The target is a DUF4352 domain-containing protein from Acinetobacter rudis.

Target sequence: MITVNSYAEKLEIISSWFDEGPSNDEGIPLYVFTINLTQVDHKLIGEYCYVSNYGKRDDCNNPIRGKKISTGLYQVDFNSSFGGKNGLAEIKFLDKKMYWIVHRFPRYGAYSIPKESTLVLD

Starting nanobody, numbered sequentially along the chain: EVQLVESGGGVVQPGGSLRLSCVASRIILGIRPMAWYRQTPGNQRDWLATILTRTGAGYADSVKGRFTVSRDNAKNTVYLQMNSLRPEDTALYYCRDPQTDYWGQGTLVTVSS

Modelled complex:
Amino acid sequence: MITVNSYAEKLEIISSWFDEGPSNDEGIPLYVFTINLTQVDHKLIGEYCYVSNYGKRDDCNNPIRGKKISTGLYQVDFNSSFGGKNGLAEIKFLDKKMYWIVHRFPRYGAYSIPKESTLVLD
Amino acid sequence: EVQLVESGGGVVQPGGSLRLSCVASRIILGIRPMAWYRQTPGNQRDWLATILTRTGAGYADSVKGRFTVSRDNAKNTVYLQMNSLRPEDTALYYCRDPQTDYWGQGTLVTVSS
Repeated sequence: MITVNSYAEKLEIISSWFDEGPSNDEGIPLYVFTINLTQVDHKLIGEYCYVSNYGKRDDCNNPIRGKKISTGLYQVDFNSSFGGKNGLAEIKFLDKKMYWIVHRFPRYGAYSIPKESTLVLD
Repeated sequence: EVQLVESGGGVVQPGGSLRLSCVASRIILGIRPMAWYRQTPGNQRDWLATILTRTGAGYADSVKGRFTVSRDNAKNTVYLQMNSLRPEDTALYYCRDPQTDYWGQGTLVTVSS
């Protein structure tokens, strides 16, 4: 939802998105990938959290920053709490879903974020 | 600022049970992963369990089968049910929000005859 206020105020959109991985026989998901975003003007700020190995491993509290490329499409940079730096990803909003795709994995350290993910609005 | 407050710690005999609570404020837990850790003096904090969904949770081998994590979203609270307690379970128990890396103050559990 995007609206323009007659006072020329900035439009701010706040949203949370998640992708829950396949569950084992006990109903425990392999991972949960969460992205929290604030979209203002042509900029995007937020954070991601990737909990994996059925909860034992987490790569969280990781800022995301990006800029709009076109309607519903953003290029973002990110790091990993495991030490990886200068990751580059694309976020596309389409049909009430968010598509995440990494174009450049973080370098000079470890990371656990997926190459691709389809997230749903929380 | 996220705030997490643990409670329910105390002294219990071996074989006993305790239920710890972690009440969150300034966030809504929802499906947010939440974790429990414990720490003994001079050691690093040990991961015990993470609730990943409304009910699905993973556990460390040392507590699997004895401890159960649950949540009550109406009360914005995560629980750790601890059964068949042993002296080696004596520790300071922490609730953690992985998403923000915020930790509660901890609640002390002592298992002793």

All structures here are generated by a model, and the effects on binding are predicted from those interfaces rather than measured.

## Variant 1: positions 98 and 100

What does p.Pro98Gln + p.Thr100Ser do in the binder's CDR3? It is predicted to strengthen binding, and becomes the baseline, the design that subsequent variants build on and are compared with.

Pro98 only rests against target Asp58, whereas Gln98 also hydrogen bonds to it and to the backbone of target Gly55. Position 100 grazes target Asn61 either way. The new bonds are a plausible cause, though the substitutions are not tested separately.

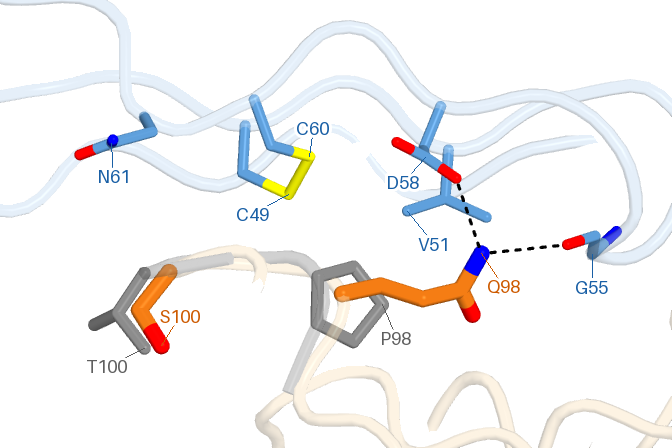
Close-up of p.Pro98Gln + p.Thr100Ser near target Gly55, Asp58 and Asn61, with old side chains gray, new ones orange and target residues blue. Here and below, any dashes link polar atoms that lie close in one sampled model; the text follows the consensus of the predictions, so the two can differ.

## Variant 2: position 33

How does p.Pro33Leu fare in CDR1? The model predicts stronger binding, so this becomes the baseline.

Pro33 touches target Val51, while the longer Leu33 reaches both Val32 and Val51, probably covering these hydrophobic strand residues better. Nearby, binder Trp47 gains contact with target Tyr54, and binder Leu52 leaves target Val51 and Gly55.

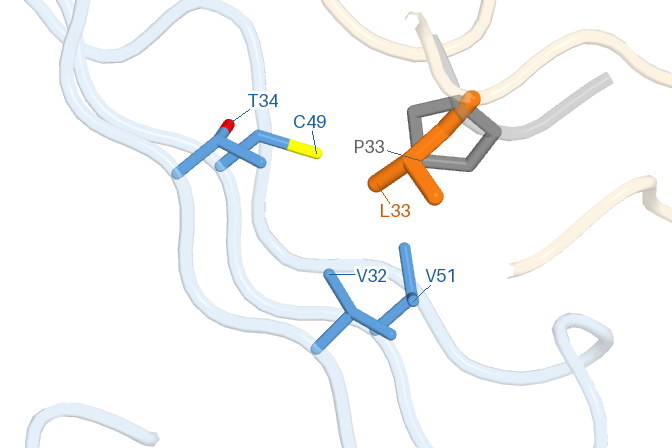
Position 33 in p.Pro33Leu, shown with target Val32, Thr34, Cys49 and Val51.

## Variant 3: position 52

What follows from p.Leu52Ala in CDR2? It is predicted to weaken binding greatly, and the baseline stands.

Leu52 nestles against target Pro29, Val32 and Tyr54. Alanine's methyl group is presumably too short to span that nonpolar patch, and the model cannot place this variant reliably.

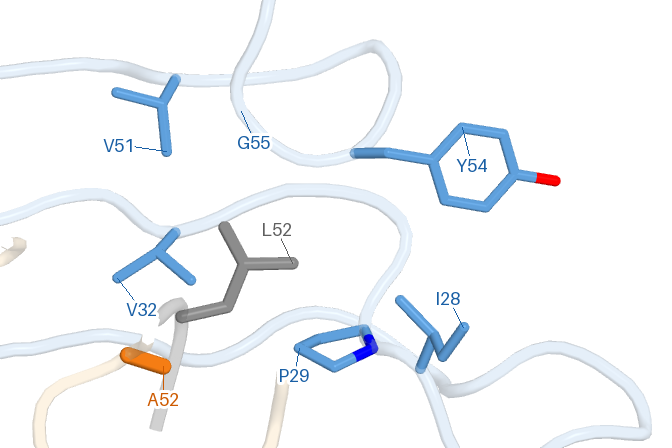
The p.Leu52Ala variant laid onto the baseline pose, with target Pro29, Val32 and Tyr54.

## Variant 4: position 100

What is the effect of p.Ser100Pro in CDR3? Predicted binding weakens sharply, so serine stays.

Ser100 only skims target Glu47 and Asn61, and Pro100 skims Glu47 alone. More tellingly, binder Gln99 loses its backbone hydrogen bond with target Asn61, and binder Gln98 loses its bond to target Gly55. Proline's ring restricts the backbone, and may pull these neighbors out of alignment.

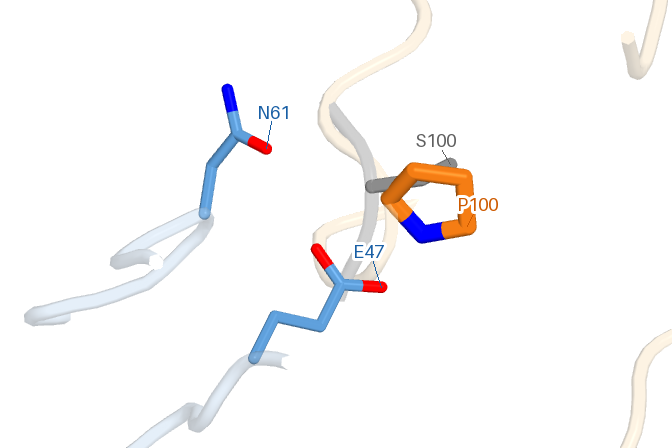
A view of p.Ser100Pro beside target Glu47 and Asn61.

## Variant 5: position 52

Where does p.Leu52Lys take the design? It is predicted to weaken binding severely and is set aside.

No dependable binding arrangement emerges. Lysine has the length to reach target Pro29, Val32 and Tyr54, but it lacks leucine's branched shape and brings a charge that is probably costly to bury there.

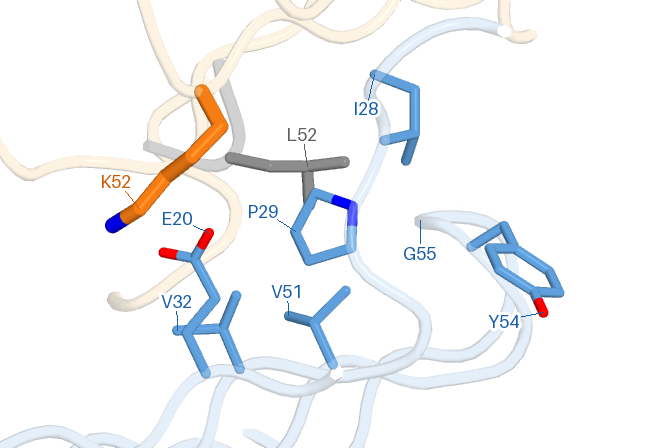
The p.Leu52Lys substitution among target Glu20, Pro29, Val32 and Tyr54.

## Variant 6: position 33

How does p.Leu33Val compare with the baseline? Binding is predicted to weaken, and leucine is retained.

Val33 still meets target Val32 and Val51, but may fill the space less fully. Binder Trp47 loses target Tyr54. Although binder Leu52 picks up target Val51 and binder Thr53 hydrogen bonds to target Glu20, these gains apparently do not compensate.

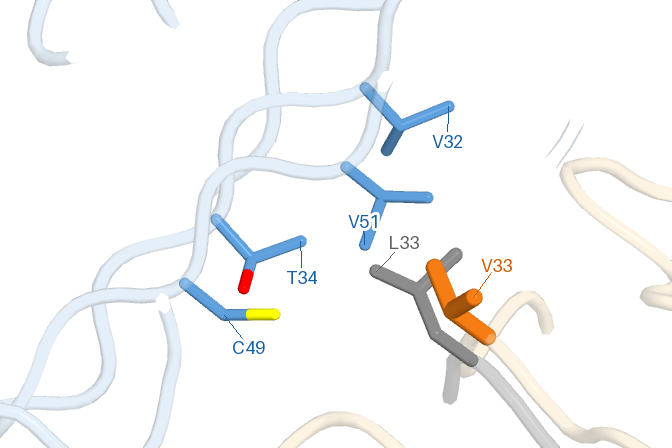
Close-up of p.Leu33Val with target Val32 and Val51.

## Variant 7: positions 33 and 53

What happens with p.Leu33Ser + p.Thr53Gln, in CDR1 and CDR2? The pair is predicted to weaken binding greatly and is dropped.

The model finds no convincing complex. Small, polar serine seems a poor substitute for leucine against target Val32 and Val51, while glutamine may not fit where Thr53 meets target Glu20 and Pro29. Either could be responsible.

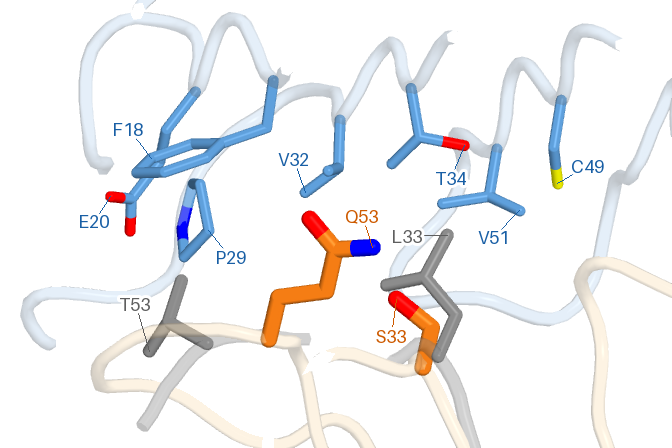
The p.Leu33Ser + p.Thr53Gln variant overlaid on the baseline pose, with target Glu20, Pro29, Val32 and Val51.

## Variant 8: positions 50 and 53

What does p.Thr50Leu + p.Thr53Tyr do in CDR2? Much weaker binding is predicted, so both threonines remain.

Thr50 lies against target Gly55, and Thr53 against target Glu20 and Pro29. Both replacements are bulkier and could crowd these loop and strand residues, but the variant's placement is uncertain and neither can be singled out.

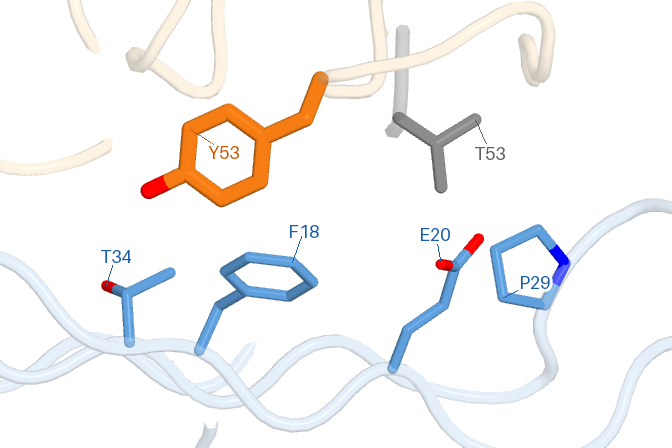
The p.Thr53Tyr substitution laid onto the baseline pose, near target Phe18, Glu20 and Pro29.

## Variant 9: position 50

And what of p.Thr50Pro? It is predicted to weaken binding markedly, leaving the baseline unchanged.

The model cannot settle on a complex. Proline removes both threonine's hydroxyl and the backbone NH, and may distort the stretch of CDR2 that meets target Gly55.

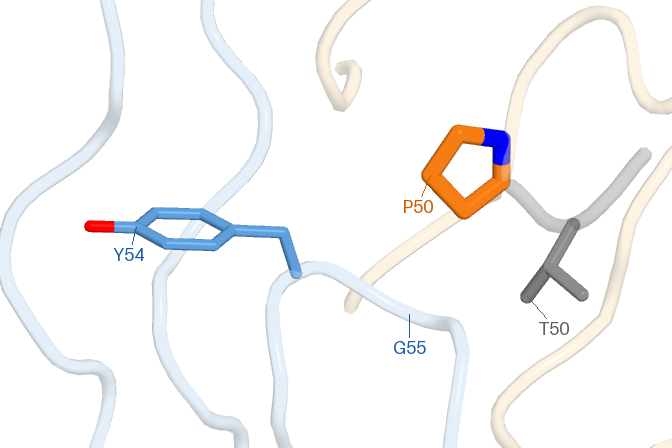
A view of p.Thr50Pro next to target Tyr54 and Gly55.

## Variant 10: positions 32 and 98

How does p.Arg32Ile + p.Gln98Pro fare, in CDR1 and CDR3? Predicted binding weakens greatly, and neither substitution is kept.

Binder Arg32 brushes target Asn36, while Ile32 makes no lasting contact. Pro98 still leans on target Asp58 but gives up the hydrogen bonds to it and to Gly55, and binder Leu33 loses target Val51. This fits a useful role for Gln98, though position 32 may contribute too.

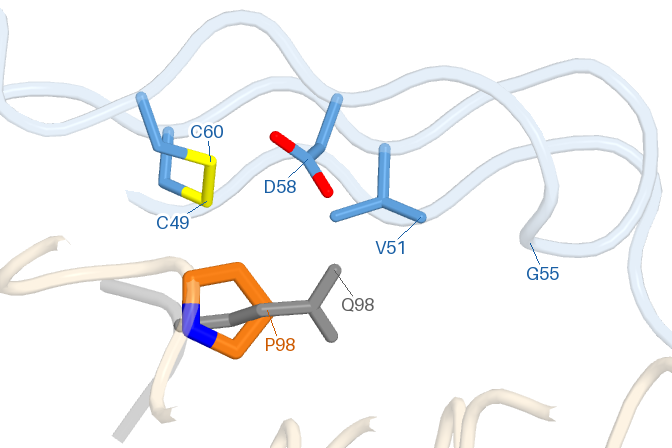
Close-up of p.Gln98Pro with target Gly55 and Asp58.

## Variant 11: position 52

What comes of p.Leu52Phe? It is predicted to weaken binding substantially, so Leu52 stays.

Phe52 keeps target Pro29, Val32 and Tyr54 and adds Ile28 and Gly55, while binder Arg54 gains target Phe18. However, binder Trp47 loses target Tyr54 and binder Thr53 loses target Pro29. The ring may push its neighbors aside, so touching more residues need not mean fitting better.

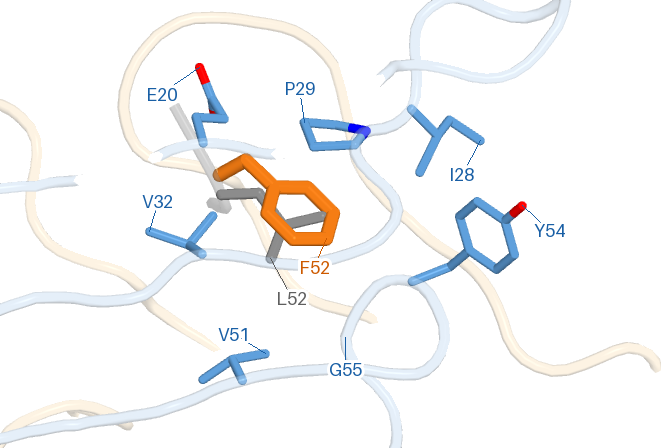
The p.Leu52Phe substitution amid target Ile28, Pro29, Val32, Tyr54 and Gly55.

## Variant 12: positions 52 and 58

What does CDR2 make of p.Leu52Ile + p.Gly58Val? The prediction is a large weakening of binding, and the baseline holds.

No trustworthy placement is found. Isoleucine branches closer to the backbone than leucine, which could alter the fit against target Pro29, Val32 and Tyr54. Valine adds bulk where binder Gly58 skims that same tyrosine. Their effects cannot be separated here.

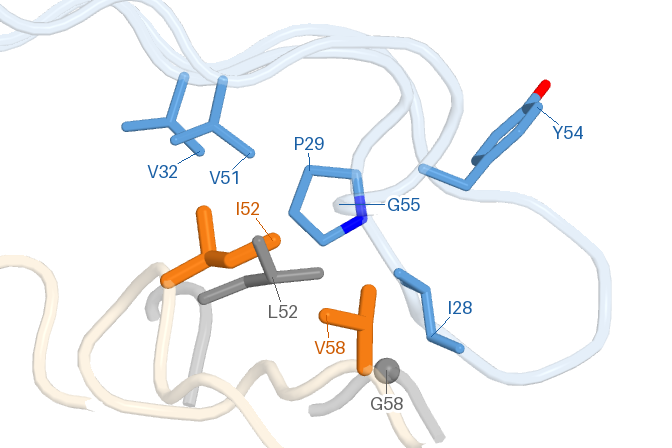
Close-up of p.Leu52Ile + p.Gly58Val with target Pro29, Val32 and Tyr54.

## Variant 13: positions 31 and 33

How does p.Ile31His + p.Leu33Phe play out in CDR1? Predicted binding is about the same, and the pair is not adopted.

His31 gives up isoleucine's contacts with target Phe18 and Asp122, while Phe33 extends beyond target Val32 and Val51 to Thr34 and Cys49. Binder Leu52 trades target Pro29 and Val32 for Val51 and Gly55, and binder Lys64 loses a salt bridge with target Glu26. Gains and losses may cancel.

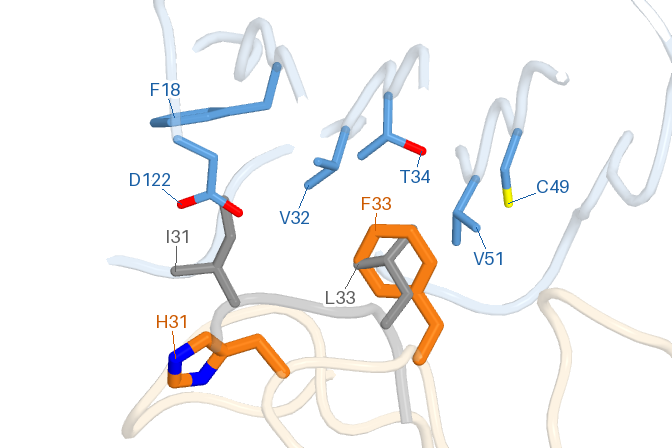
The p.Ile31His + p.Leu33Phe pair with target Phe18, Val32, Thr34, Cys49, Val51 and Asp122.

## Variant 14: position 99

What does p.Gln99Trp bring to CDR3? It is predicted to weaken binding, so glutamine remains.

Gln99 hydrogen bonds to target Thr34 and lies against Cys49. Trp99 spreads over target Thr34, Asn36, Glu47, Tyr48 and Cys49, bonding to Glu47 and preserving the backbone link to Asn61. The Thr34 bond disappears, as does binder Leu33's contact with target Val32. Those losses may matter, but the contacts do not clearly explain the outcome.

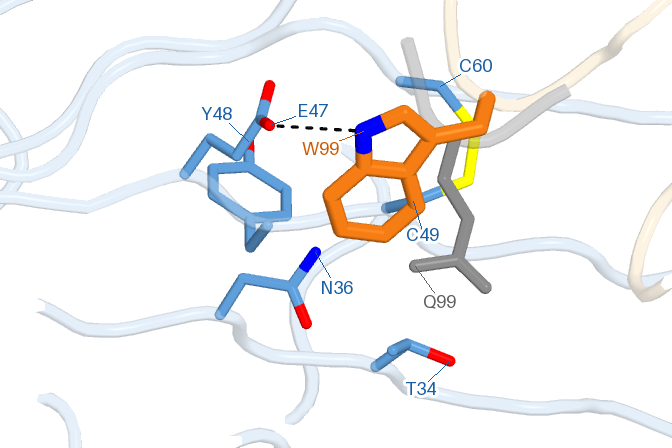
A view of p.Gln99Trp with target Thr34, Asn36, Glu47, Tyr48 and Cys49.

## Variant 15: position 58

What is the result of p.Gly58Ala in CDR2? Binding is predicted to weaken drastically, and glycine is kept.

One added methyl group leaves the model unable to position the binder with confidence. There may be no room beside target Tyr54, or the binder may need a backbone shape that glycine allows. Valine at this position could therefore be enough to explain variant 12.

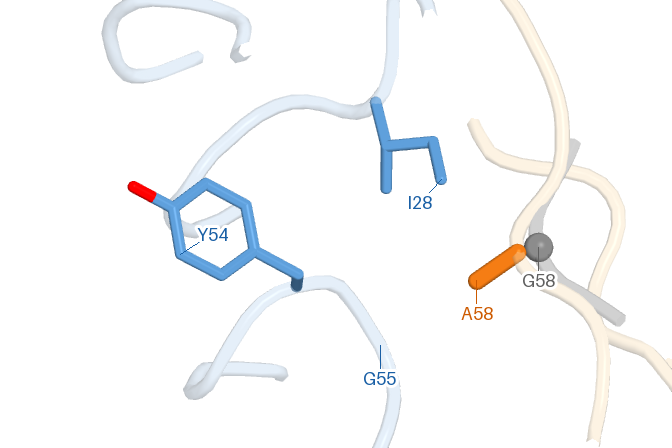
The p.Gly58Ala substitution beside target Ile28, Tyr54 and Gly55.

## Variant 16: position 52

How does p.Leu52His turn out? It is predicted to weaken binding greatly and is not carried forward.

His52 hydrogen bonds to target Glu20 and keeps Pro29, but leaves Val32 and Tyr54. The binder shifts, separating its Trp47, Thr53 and Gln99 from target Tyr54, Pro29 and Cys49, respectively. A polar bond seems a poor exchange for leucine's hydrophobic fit.

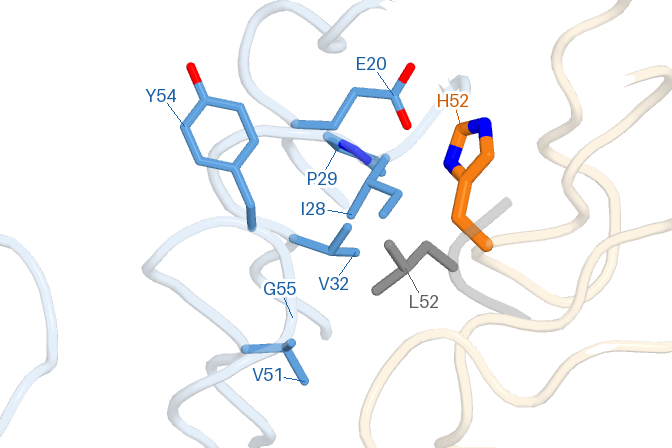
Close-up of p.Leu52His with target Glu20, Pro29, Val32 and Tyr54.

## Variant 17: position 31

What does p.Ile31Pro change in CDR1? Predicted binding hardly moves, and the baseline is retained.

Pro31 keeps target Asp122 but loses Phe18, and binder Trp47 loses target Tyr54. Together with variant 13, this suggests that Ile31 contributes little. It also shows that losing the Trp47 contact does not by itself account for the weaker predictions elsewhere.

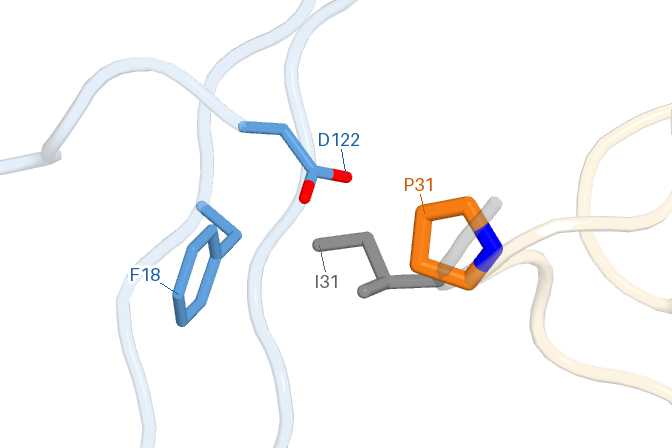
Position 31 in p.Ile31Pro, with target Phe18 and Asp122.

## Variant 18: positions 52 and 101

What follows from p.Leu52Pro + p.Asp101Ile, in CDR2 and CDR3? The model predicts far weaker binding, and both are discarded.

No reliable complex is obtained. Proline probably cannot reproduce leucine's reach across target Pro29, Val32 and Tyr54, while isoleucine replaces a charged group beside polar target Asn61. Earlier results make position 52 a suspect, but position 101 is not tested alone.

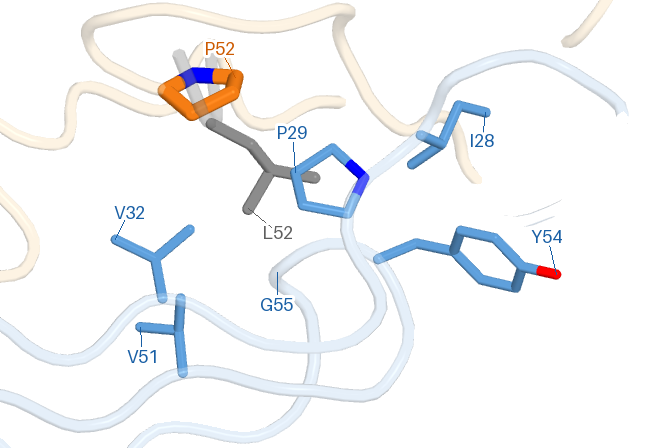
The p.Leu52Pro substitution overlaid on the baseline pose, with target Pro29, Val32 and Tyr54.

## Variant 19: position 56

What does p.Gly56Ser do in CDR2? It is predicted to strengthen binding and becomes the baseline.

Binder Gly56 has no consistent contact, whereas Ser56 lightly brushes the target loop at Gly27, Ile28 and Pro29. Serine may fill a small gap or steady CDR2, though such faint contacts leave the reason uncertain.

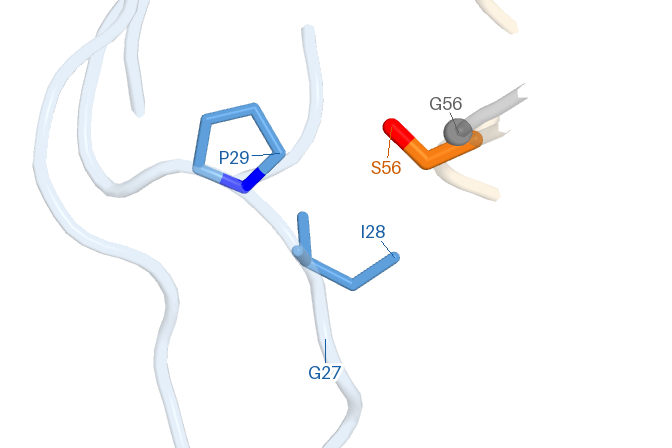
A view of p.Gly56Ser next to target Gly27, Ile28 and Pro29.

## The resulting design

The best design overall carries p.Pro33Leu + p.Gly56Ser + p.Pro98Gln + p.Thr100Ser. It is predicted to bind much more strongly than the starting nanobody, and its interface is modelled with confidence.

Final sequence: EVQLVESGGGVVQPGGSLRLSCVASRIILGIRLMAWYRQTPGNQRDWLATILTRTSAGYADSVKGRFTVSRDNAKNTVYLQMNSLRPEDTALYYCRDQQSDYWGQGTLVTVSS

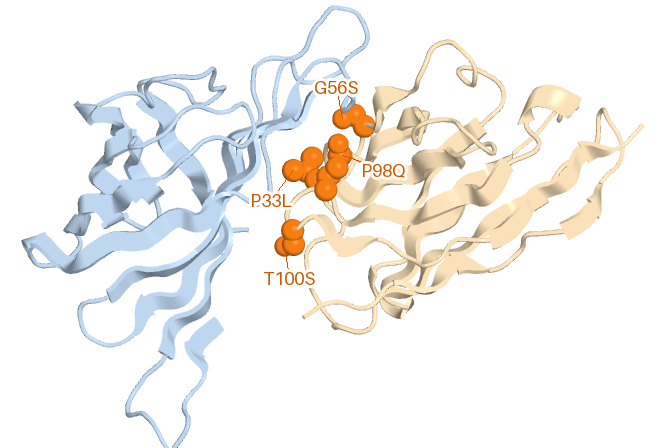
The whole final complex, with the target pale blue, the binder pale orange and side chains that differ from the start as orange spheres.

## What this target wants

The predictions favor hydrophobic side chains of well-matched size at the core of the interface. Binder Leu52 suits target Pro29, Val32 and Tyr54, and smaller, aromatic and charged replacements all fare much worse. At binder position 33, leucine does better than proline or valine against target Val32 and Val51, while phenylalanine appears tolerable in the one pairing tried.

Around this core, they favor polar CDR3 contacts: binder Arg96 in a salt bridge with target Asp58, Gln98 bonding to target Asp58 and Gly55, and Gln99 lying against target Thr34 and Cys49 with its backbone bonded to Asn61. Framework Trp47 covers target Tyr54, Gly55 and Lys56, although neither it nor Arg96 is varied.

In the binder's CDR2, the predictions favor glycine at 58, serine at 56 and keeping the threonines at 50 and 53, though position 53 is changed only in pairs. CDR1 position 31 appears forgiving. They argue against proline at binder positions 50 and 100, and probably 98, and against adding bulk at 52 or 99 merely to touch more of the target.